Editing a Nanobody Against a MORN Repeat Protein

A tryptophan set in a beta strand, among aromatic and acidic neighbours, marked the site on this target, a MORN repeat variant from Nocardiopsaceae. Every structure and binding outcome described here was computed, and none was measured.

Target sequence: MKRVEDTELEYDDYVAFYNGEVYTGEAVELGRNGEVIALTTYERGFEHGPSLEWYPGGQLREEGRVDMSRGAVGVWKTWHKDGTLAAERTFDDHGRMVSDREWDADGNVVKDKEYSPPR

Starting nanobody: QVQLQESGGGLVQPGGSLRLSCAASGFTVILKSMGWFRQAPGKEREFVAASRIYSGRTNYADSVKGRFTISTDNAKNTVYLQMNSLNSGDTAVYYCAAKALGFMRRLRLGNVDYWGQGTQVTVSS

Co-folded model of the target and the binder:
């Protein structure tokens, strides 16, 4: 899969372009030391697929998926800097958050919420 | 429910400076970007500046580059806009904006998830 720095992308409205062509591939953001700190996946110019973010130093901070038509989908996870789970958030087929569970760095549940999406 | 509270607007003479603040609270999602838009009377709301929360990467509208600086205090979930060398074209209501998890990280008018109520900046000579 093609990979570019996100600064190399140009946008017309929501659509991403690389060298004048609609972009399909990965776009990364680099930290101060050149490490990848964020990754966004594009399909035909729209965000679609894996979405990842790291702390400086390489520990995974967040992972989830985006659908170009629906936004966030499935289970999104975040981690504390030490690698322990910090949150799990679940999205429905319309990109709406339907659950949100959070843990502090000691592993205690500090939030446990379910949302009843309106019809 | 995310709430964005702006402060720091006011009346200033041309060439003067102001610093806007926006504090985020009550969020049930991870905010990816925060920034500022502005709207002058009779005009469309336009992008001013944005910062990605964790990387600190910034981008600016061409009309404000070199004069405005966006910064963040992540411990306080607060974004700041330092506005220097103000001119009459900067007169507008300034709105804090935020973009959440799971959608485009770049802050654009069409992808803002949460708006503040706005703070007036007036540059008069």
């Amino acid at each position: 899969m093609k990979r570019v720095e996100d600064t190399e992308l140009e946008y017309d409205d929501y659509v991403a372009f690389y060298n004048g062509e609609v972009y399909t591939g990965e776009a990364v953001e680099l930290g101060r030391n050149g490490e990848v700190i964020a990754l966004t996946t594009y399909e035909r110019g729209f965000e679609h697929g894996p979405s990842l973010e790291w702390y400086p130093g390489g520990q995974l901070r967040e992972e989830g998926r985006v659908d170009m038509s629906r936004g966030a989908v499935g289970v999104w996870k975040t981690w504390h800097k030490d690698g322990t789970l910090a949150a799990e958030r679940t999205f429905d087929d319309h990109g709406r958050m339907v659950s949100d569970r959070e843990w502090d760095a000691d592993g205690n549940v500090v939030k446990d919420k379910e949302y009843s999406p309106p019809r | 429910q995310v709430q964005l509270q702006e402060s720091g607007g006011g009346l200033v003479q041309p060439g003067g400076s102001l610093r806007l603040s926006c504090a985020a609270s009550g969020f049930t999602v991870i905010l990816k970007s925060m920034g500022w838009f502005r709207q002058a009377p009779g005009k469309e709301r336009e992008f001013v500046a944005a910062s990605r929360i964790y990387s600190g990467r910034t981008n600016y509208a061409d009309s404000v580059k070199g004069r405005f600086t966006i910064s963040t205090d992540n411990a306080k979930n607060t974004v700041y806009l330092q506005m220097n060398s103000l001119n009459s074209g900067d007169t507008a209501v300034y709105y804090c904006a935020a973009k959440a998890l799971g959608f485009m990280r770049r802050l654009r008018l069409g992808n803002v998830d949460y708006w503040g109520q706005g703070t007036q900046v007036t540059v008069s000579s």

Residues are numbered sequentially along each chain, without an antibody numbering scheme. Each variant was made from the running best nanobody and compared with it, and its edits were kept only where stated.

The first edit was Phe103Leu in CDR3. The starting nanobody had no reliable placement on the target, so the phenylalanine had no assignable partners. Predicted binding was essentially unchanged, and the placement stayed uncertain.

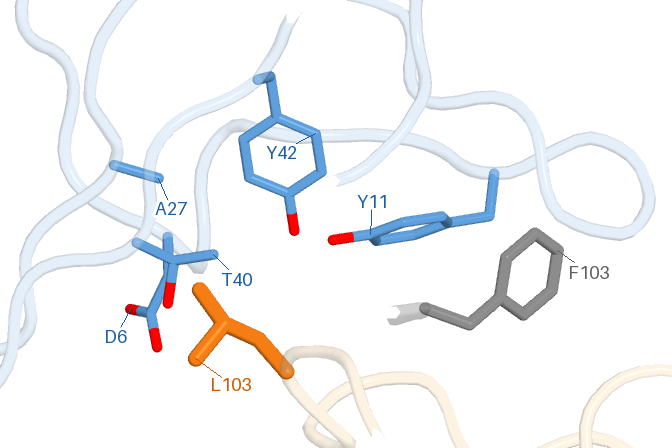
Phe103Leu superposed near target Tyr11 and Tyr42, with the old side chain gray, the new one orange and target residues blue. Here and below, any dashes link polar atoms that lie close in one sampled model; some don't hold up in repeat predictions, and the text doesn't count them.

Ser55Lys put a positive charge in CDR2, where the serine's partners were likewise unknown. This variant was a poorer predicted binder, with no dependable structure to explain why.

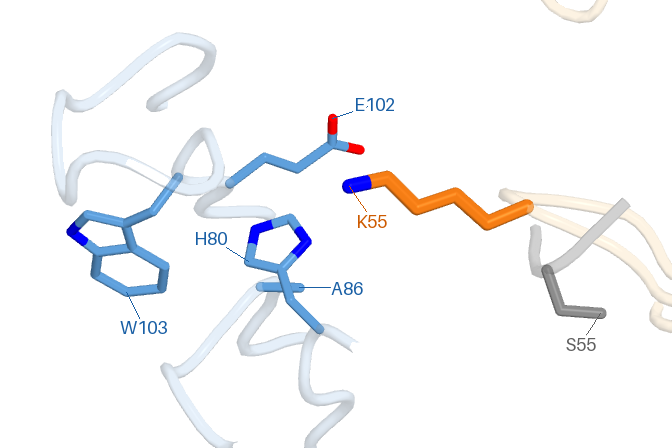
Ser55Lys superposed near target Glu102 and Trp103.

Arg57His/Met104Lys changed CDR2 and CDR3 together, again at positions without defined contacts. Predicted affinity stayed about level, and the nanobody still could not be placed.

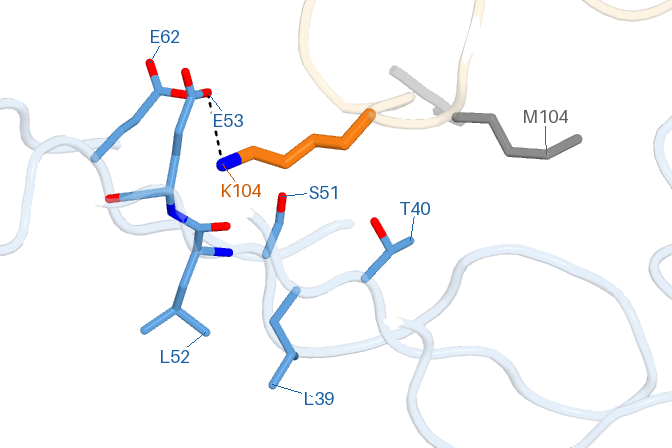
Met104Lys superposed near target Glu53 and Glu62.

Arg108Tyr replaced a CDR3 arginine of unknown contacts with an aromatic residue. Predicted binding improved, and the variant became the running best. A credible complex emerged, with Tyr108 against target Tyr11, suggesting that ring packing helped to seat the loop.

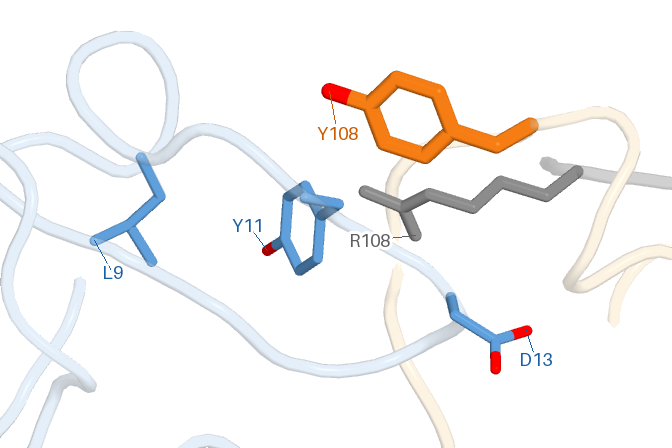
Arg108Tyr with target Leu9, Tyr11 and Asp13.

Ile30Ser removed a CDR1 side chain that lay against target Arg89, Phe91 and Met97. Predicted binding hardly changed. The nanobody shifted and the serine hydrogen-bonded to target Arg61, so new contacts may have offset the lost packing.

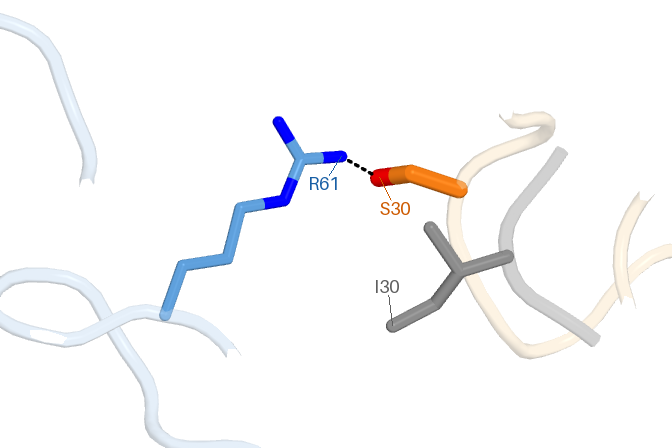
Ile30Ser superposed near target Arg61.

Arg57Asn shortened a CDR2 residue that formed a salt bridge with target Glu29 and a hydrogen bond to the backbone of target Leu30. Predicted affinity was far higher, and the edit was kept. The asparagine only grazed target Thr7 and Glu29, but binder Tyr54 settled against target Ile37, Glu53 and Trp54. The benefit probably came from this neighbouring packing, which appeared to outweigh some lost CDR3 contacts.

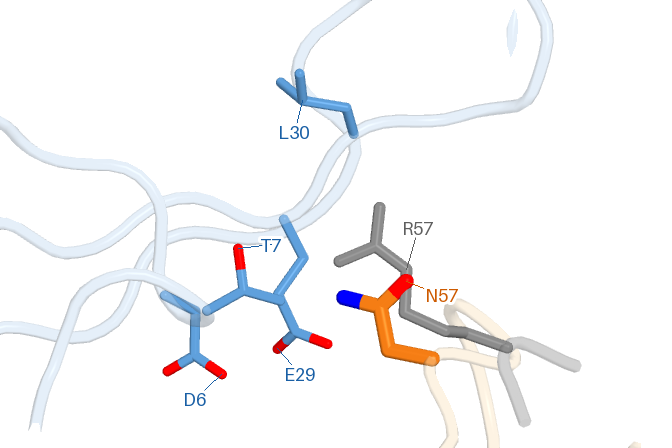
Arg57Asn with target Thr7, Glu29 and Leu30.

Asn57Thr put a branched side chain at that light contact with target Thr7 and Glu29. By the model, the variant was far less likely to bind. It had no reliable placement, a loss that the asparagine's sparse contacts did not explain.

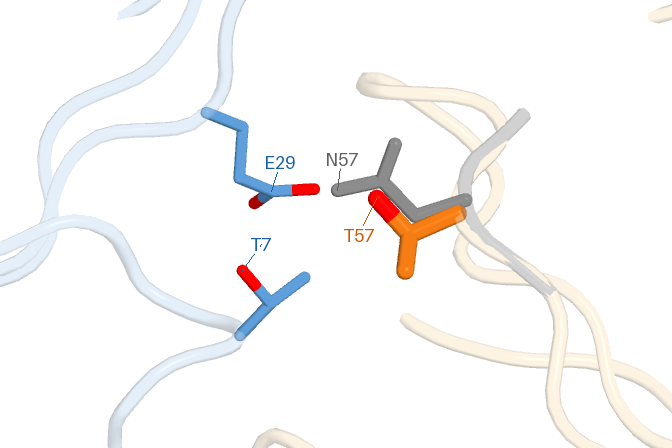
Asn57Thr superposed near target Thr7 and Glu29.

Tyr54Gln replaced the CDR2 ring that rested on target Ile37, Glu53, Trp54 and Arg61. Predicted binding was reduced. Glutamine kept a hydrogen bond to the target's Trp54 backbone and added others to Glu53 and Arg61, but the nanobody shifted and its Lys32 lost a salt bridge to target Glu53. Polar bonds apparently could not replace the ring's broad surface.

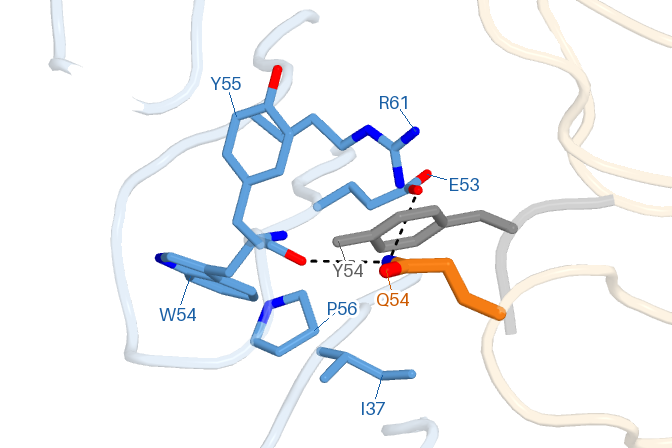
Tyr54Gln with target Ile37, Glu53, Trp54 and Arg61.

Asn57Ser trimmed the asparagine that brushed target Thr7 and Glu29. The result was a far poorer predicted binder. Serine hydrogen-bonded to target Glu29, but the nanobody moved and its Tyr54 left target Ile37 and Trp54. Position 57 seemed to matter mainly through its effect on the surrounding loop.

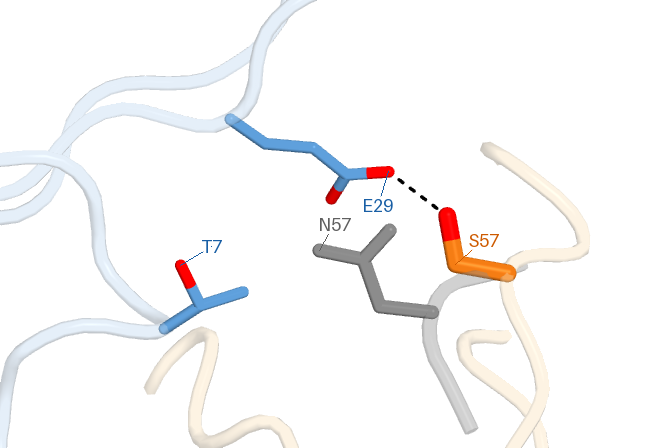
Asn57Ser with target Thr7 and Glu29.

Arg105Lys conserved the charge of a CDR3 residue that touched target Thr40, hydrogen-bonded to Ser51 and paired with Glu47. Predicted affinity was higher, making this the running best. Lysine formed a salt bridge with target Glu29 and a hydrogen bond to Thr40, while its backbone still held Glu47. Its slimmer tip may have suited this acidic patch better.

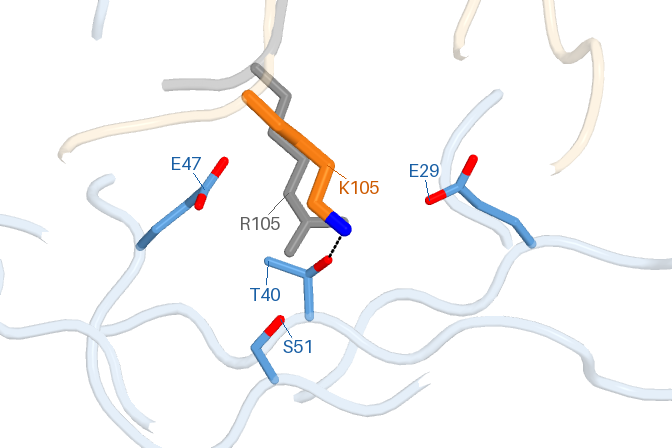
Arg105Lys with target Glu29, Thr40, Glu47 and Ser51.

Lys32Arg made the opposite exchange in CDR1, where lysine bridged target Glu53 and Glu62. Predicted binding was sharply reduced. Arginine hydrogen-bonded to target Ser51 instead, and in the shifted complex binder Tyr54 lost contacts. The larger charged group probably fitted poorly between the glutamates.

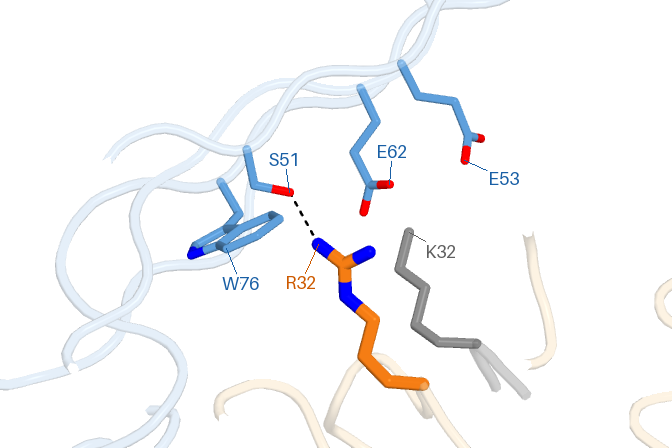
Lys32Arg with target Ser51, Glu53 and Glu62.

Leu101Asn substituted a polar residue for the CDR3 leucine lying on target Trp76 and Phe91. Predicted affinity was much lower. No trustworthy complex remained, plausibly because an amide is costly to bury against aromatic rings.

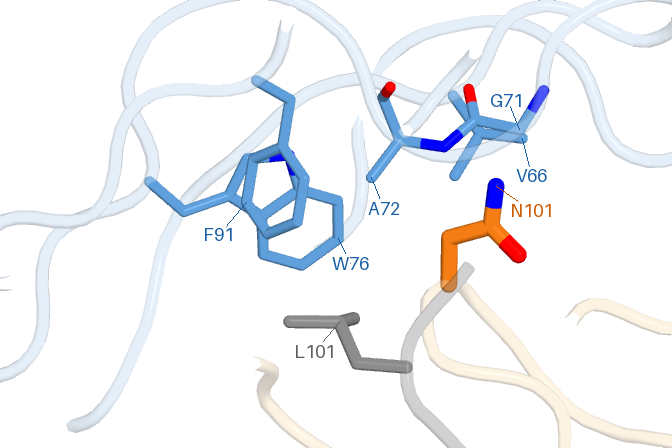
Leu101Asn with target Trp76 and Phe91.

Asn57Phe/Met104Tyr introduced rings where the asparagine now met target Thr7 and the methionine met target Glu47. The pair was expected to hurt binding greatly. The nanobody lost its defined position, perhaps through crowding, although neither edit could be blamed alone.

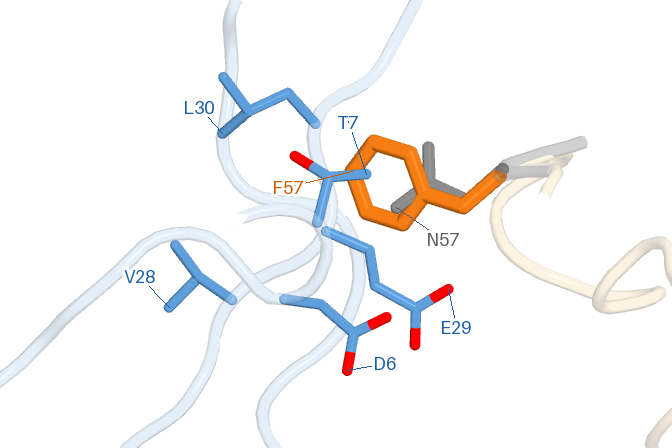
Asn57Phe superposed near target Thr7 and Glu29.

Phe103Gln removed the CDR3 ring that by now lay along target Met68, Ser69 and Gly71. The model made this variant less likely to bind. Glutamine offered only a hydrogen bond to the target's Met68 backbone, which probably did not repay the lost packing.

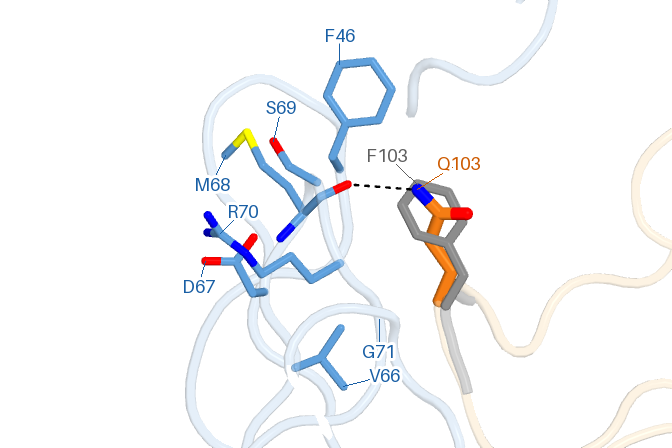
Phe103Gln with target Met68, Ser69 and Gly71.

Ile30Leu/Phe103Tyr altered both the isoleucine touching target Arg89 and that same ring beside target Met68, Ser69 and Gly71. The variant was a better predicted binder, and both edits were carried forward. In a shifted complex, Leu30 met target Phe91 and Met97. Tyr103 nestled among target Glu62, Ala72, Trp76 and Phe91 and hydrogen-bonded to Arg89, taking over the aromatic patch from binder Leu101. A ring with a polar tip plausibly suited this mixed surface, but the edits were not tested separately.

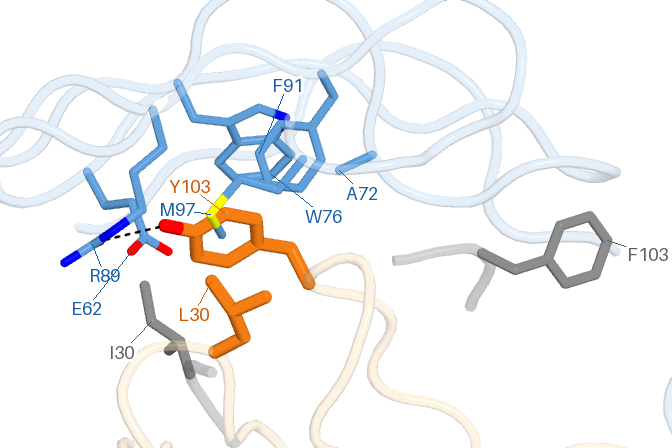
Ile30Leu/Phe103Tyr superposed near target Trp76, Arg89, Phe91 and Met97.

Val29Pro/Tyr103Leu replaced a CDR1 valine touching target Arg89 and the tyrosine seated on target Trp76 and Phe91. Predicted binding was greatly reduced. Proline still touched target Arg89, but Leu103 moved toward target Ala38, Leu39 and Thr40, and binder Tyr54 lost packing as the nanobody shifted. Loss of the ring, a constrained CDR1 backbone or both could have been responsible.

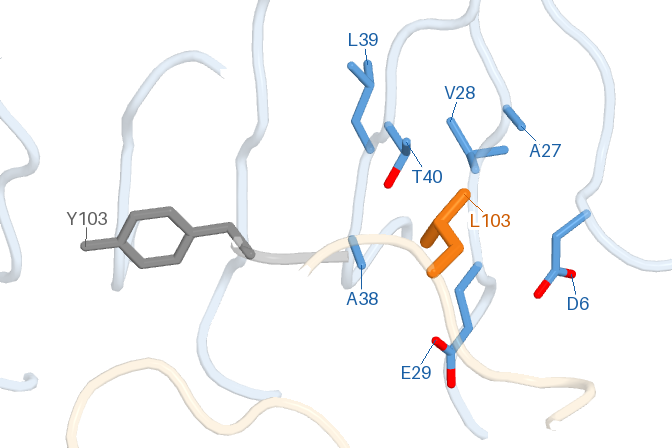
Tyr103Leu superposed near target Ala38, Leu39 and Thr40.

Gly102Ala added a methyl group to a CDR3 residue bonded backbone to backbone with target Ala72. Predicted affinity was lower. That hydrogen bond survived, but binder Tyr103 lost its contact with target Glu62 and Trp76 as binder Leu101 returned to the aromatic patch. Glycine may have allowed the loop shape that seated the tyrosine.

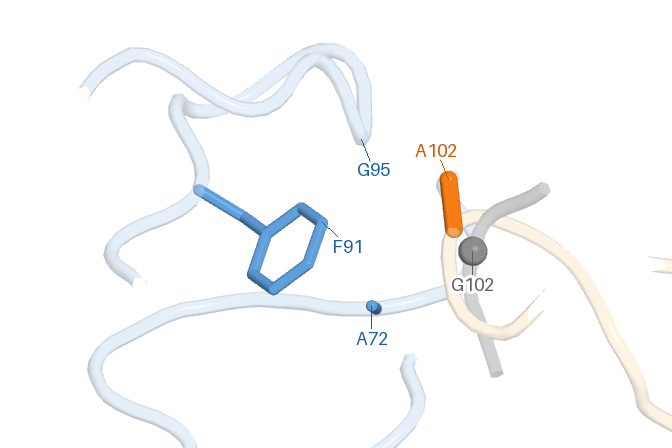
Gly102Ala with target Ala72, Phe91 and Gly95.

Lys105Pro/Arg106Thr removed adjacent positive charges from CDR3. The lysine had engaged target Glu29 and Thr40, the arginine had lain on target Tyr11 and bonded to the backbones of Asp13 and Tyr14, and both had held target Glu47 through their main chain. By the model, binding became much less likely. The nanobody bound differently, with proline against target Glu29 and threonine scarcely reaching target Asp6. Lost charge and proline's missing amide hydrogen were both plausible causes.

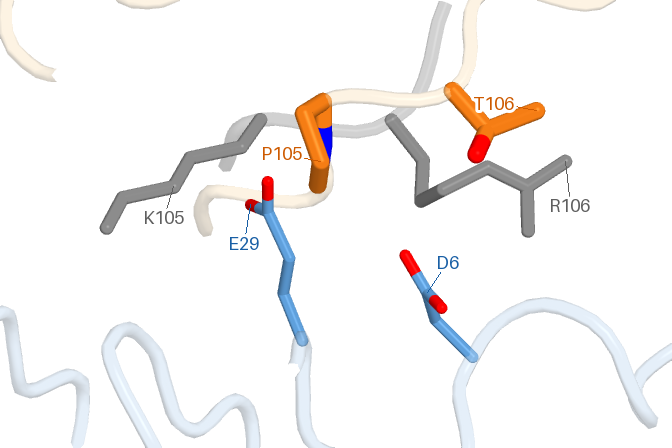
Lys105Pro/Arg106Thr superposed near target Asp6 and Glu29.

The best design overall carried Ile30Leu/Arg57Asn/Phe103Tyr/Arg105Lys/Arg108Tyr. It was a far better predicted binder than the starting nanobody, and its interface was modelled with confidence.

Final nanobody: QVQLQESGGGLVQPGGSLRLSCAASGFTVLLKSMGWFRQAPGKEREFVAASRIYSGNTNYADSVKGRFTISTDNAKNTVYLQMNSLNSGDTAVYYCAAKALGYMKRLYLGNVDYWGQGTQVTVSS

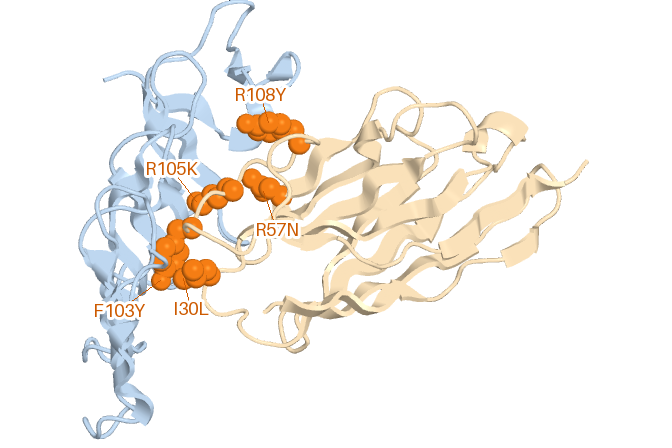
The final complex, with the target pale blue, the binder pale orange and side chains differing from the start as orange spheres.

The predictions favored a binder that met this target's acidic residues with positive charges of particular shapes: Lys32 at target Glu53 and Glu62, and Lys105 at target Glu29. Arginine did less well at both positions. In the final model, binder Arg52 also paired with target Asp6 and Glu29, while the backbone of binder Lys105 and Arg106 held target Glu47.

They also favored tyrosines for packing, with Tyr54 over target Ile37, Glu53 and Arg61, Tyr103 on target Trp76 and Phe91, and Tyr108 finally beside target Tyr14. Around these, the preferred binder had leucine at 30 against target Phe91 and Met97, glycine at 102, and asparagine at 57, where arginine, threonine and serine all fared far worse. The changes to avoid were polar amides at binder positions 54, 101 and 103, added bulk at 102, and the paired edits that introduced proline or put rings at both 57 and 104.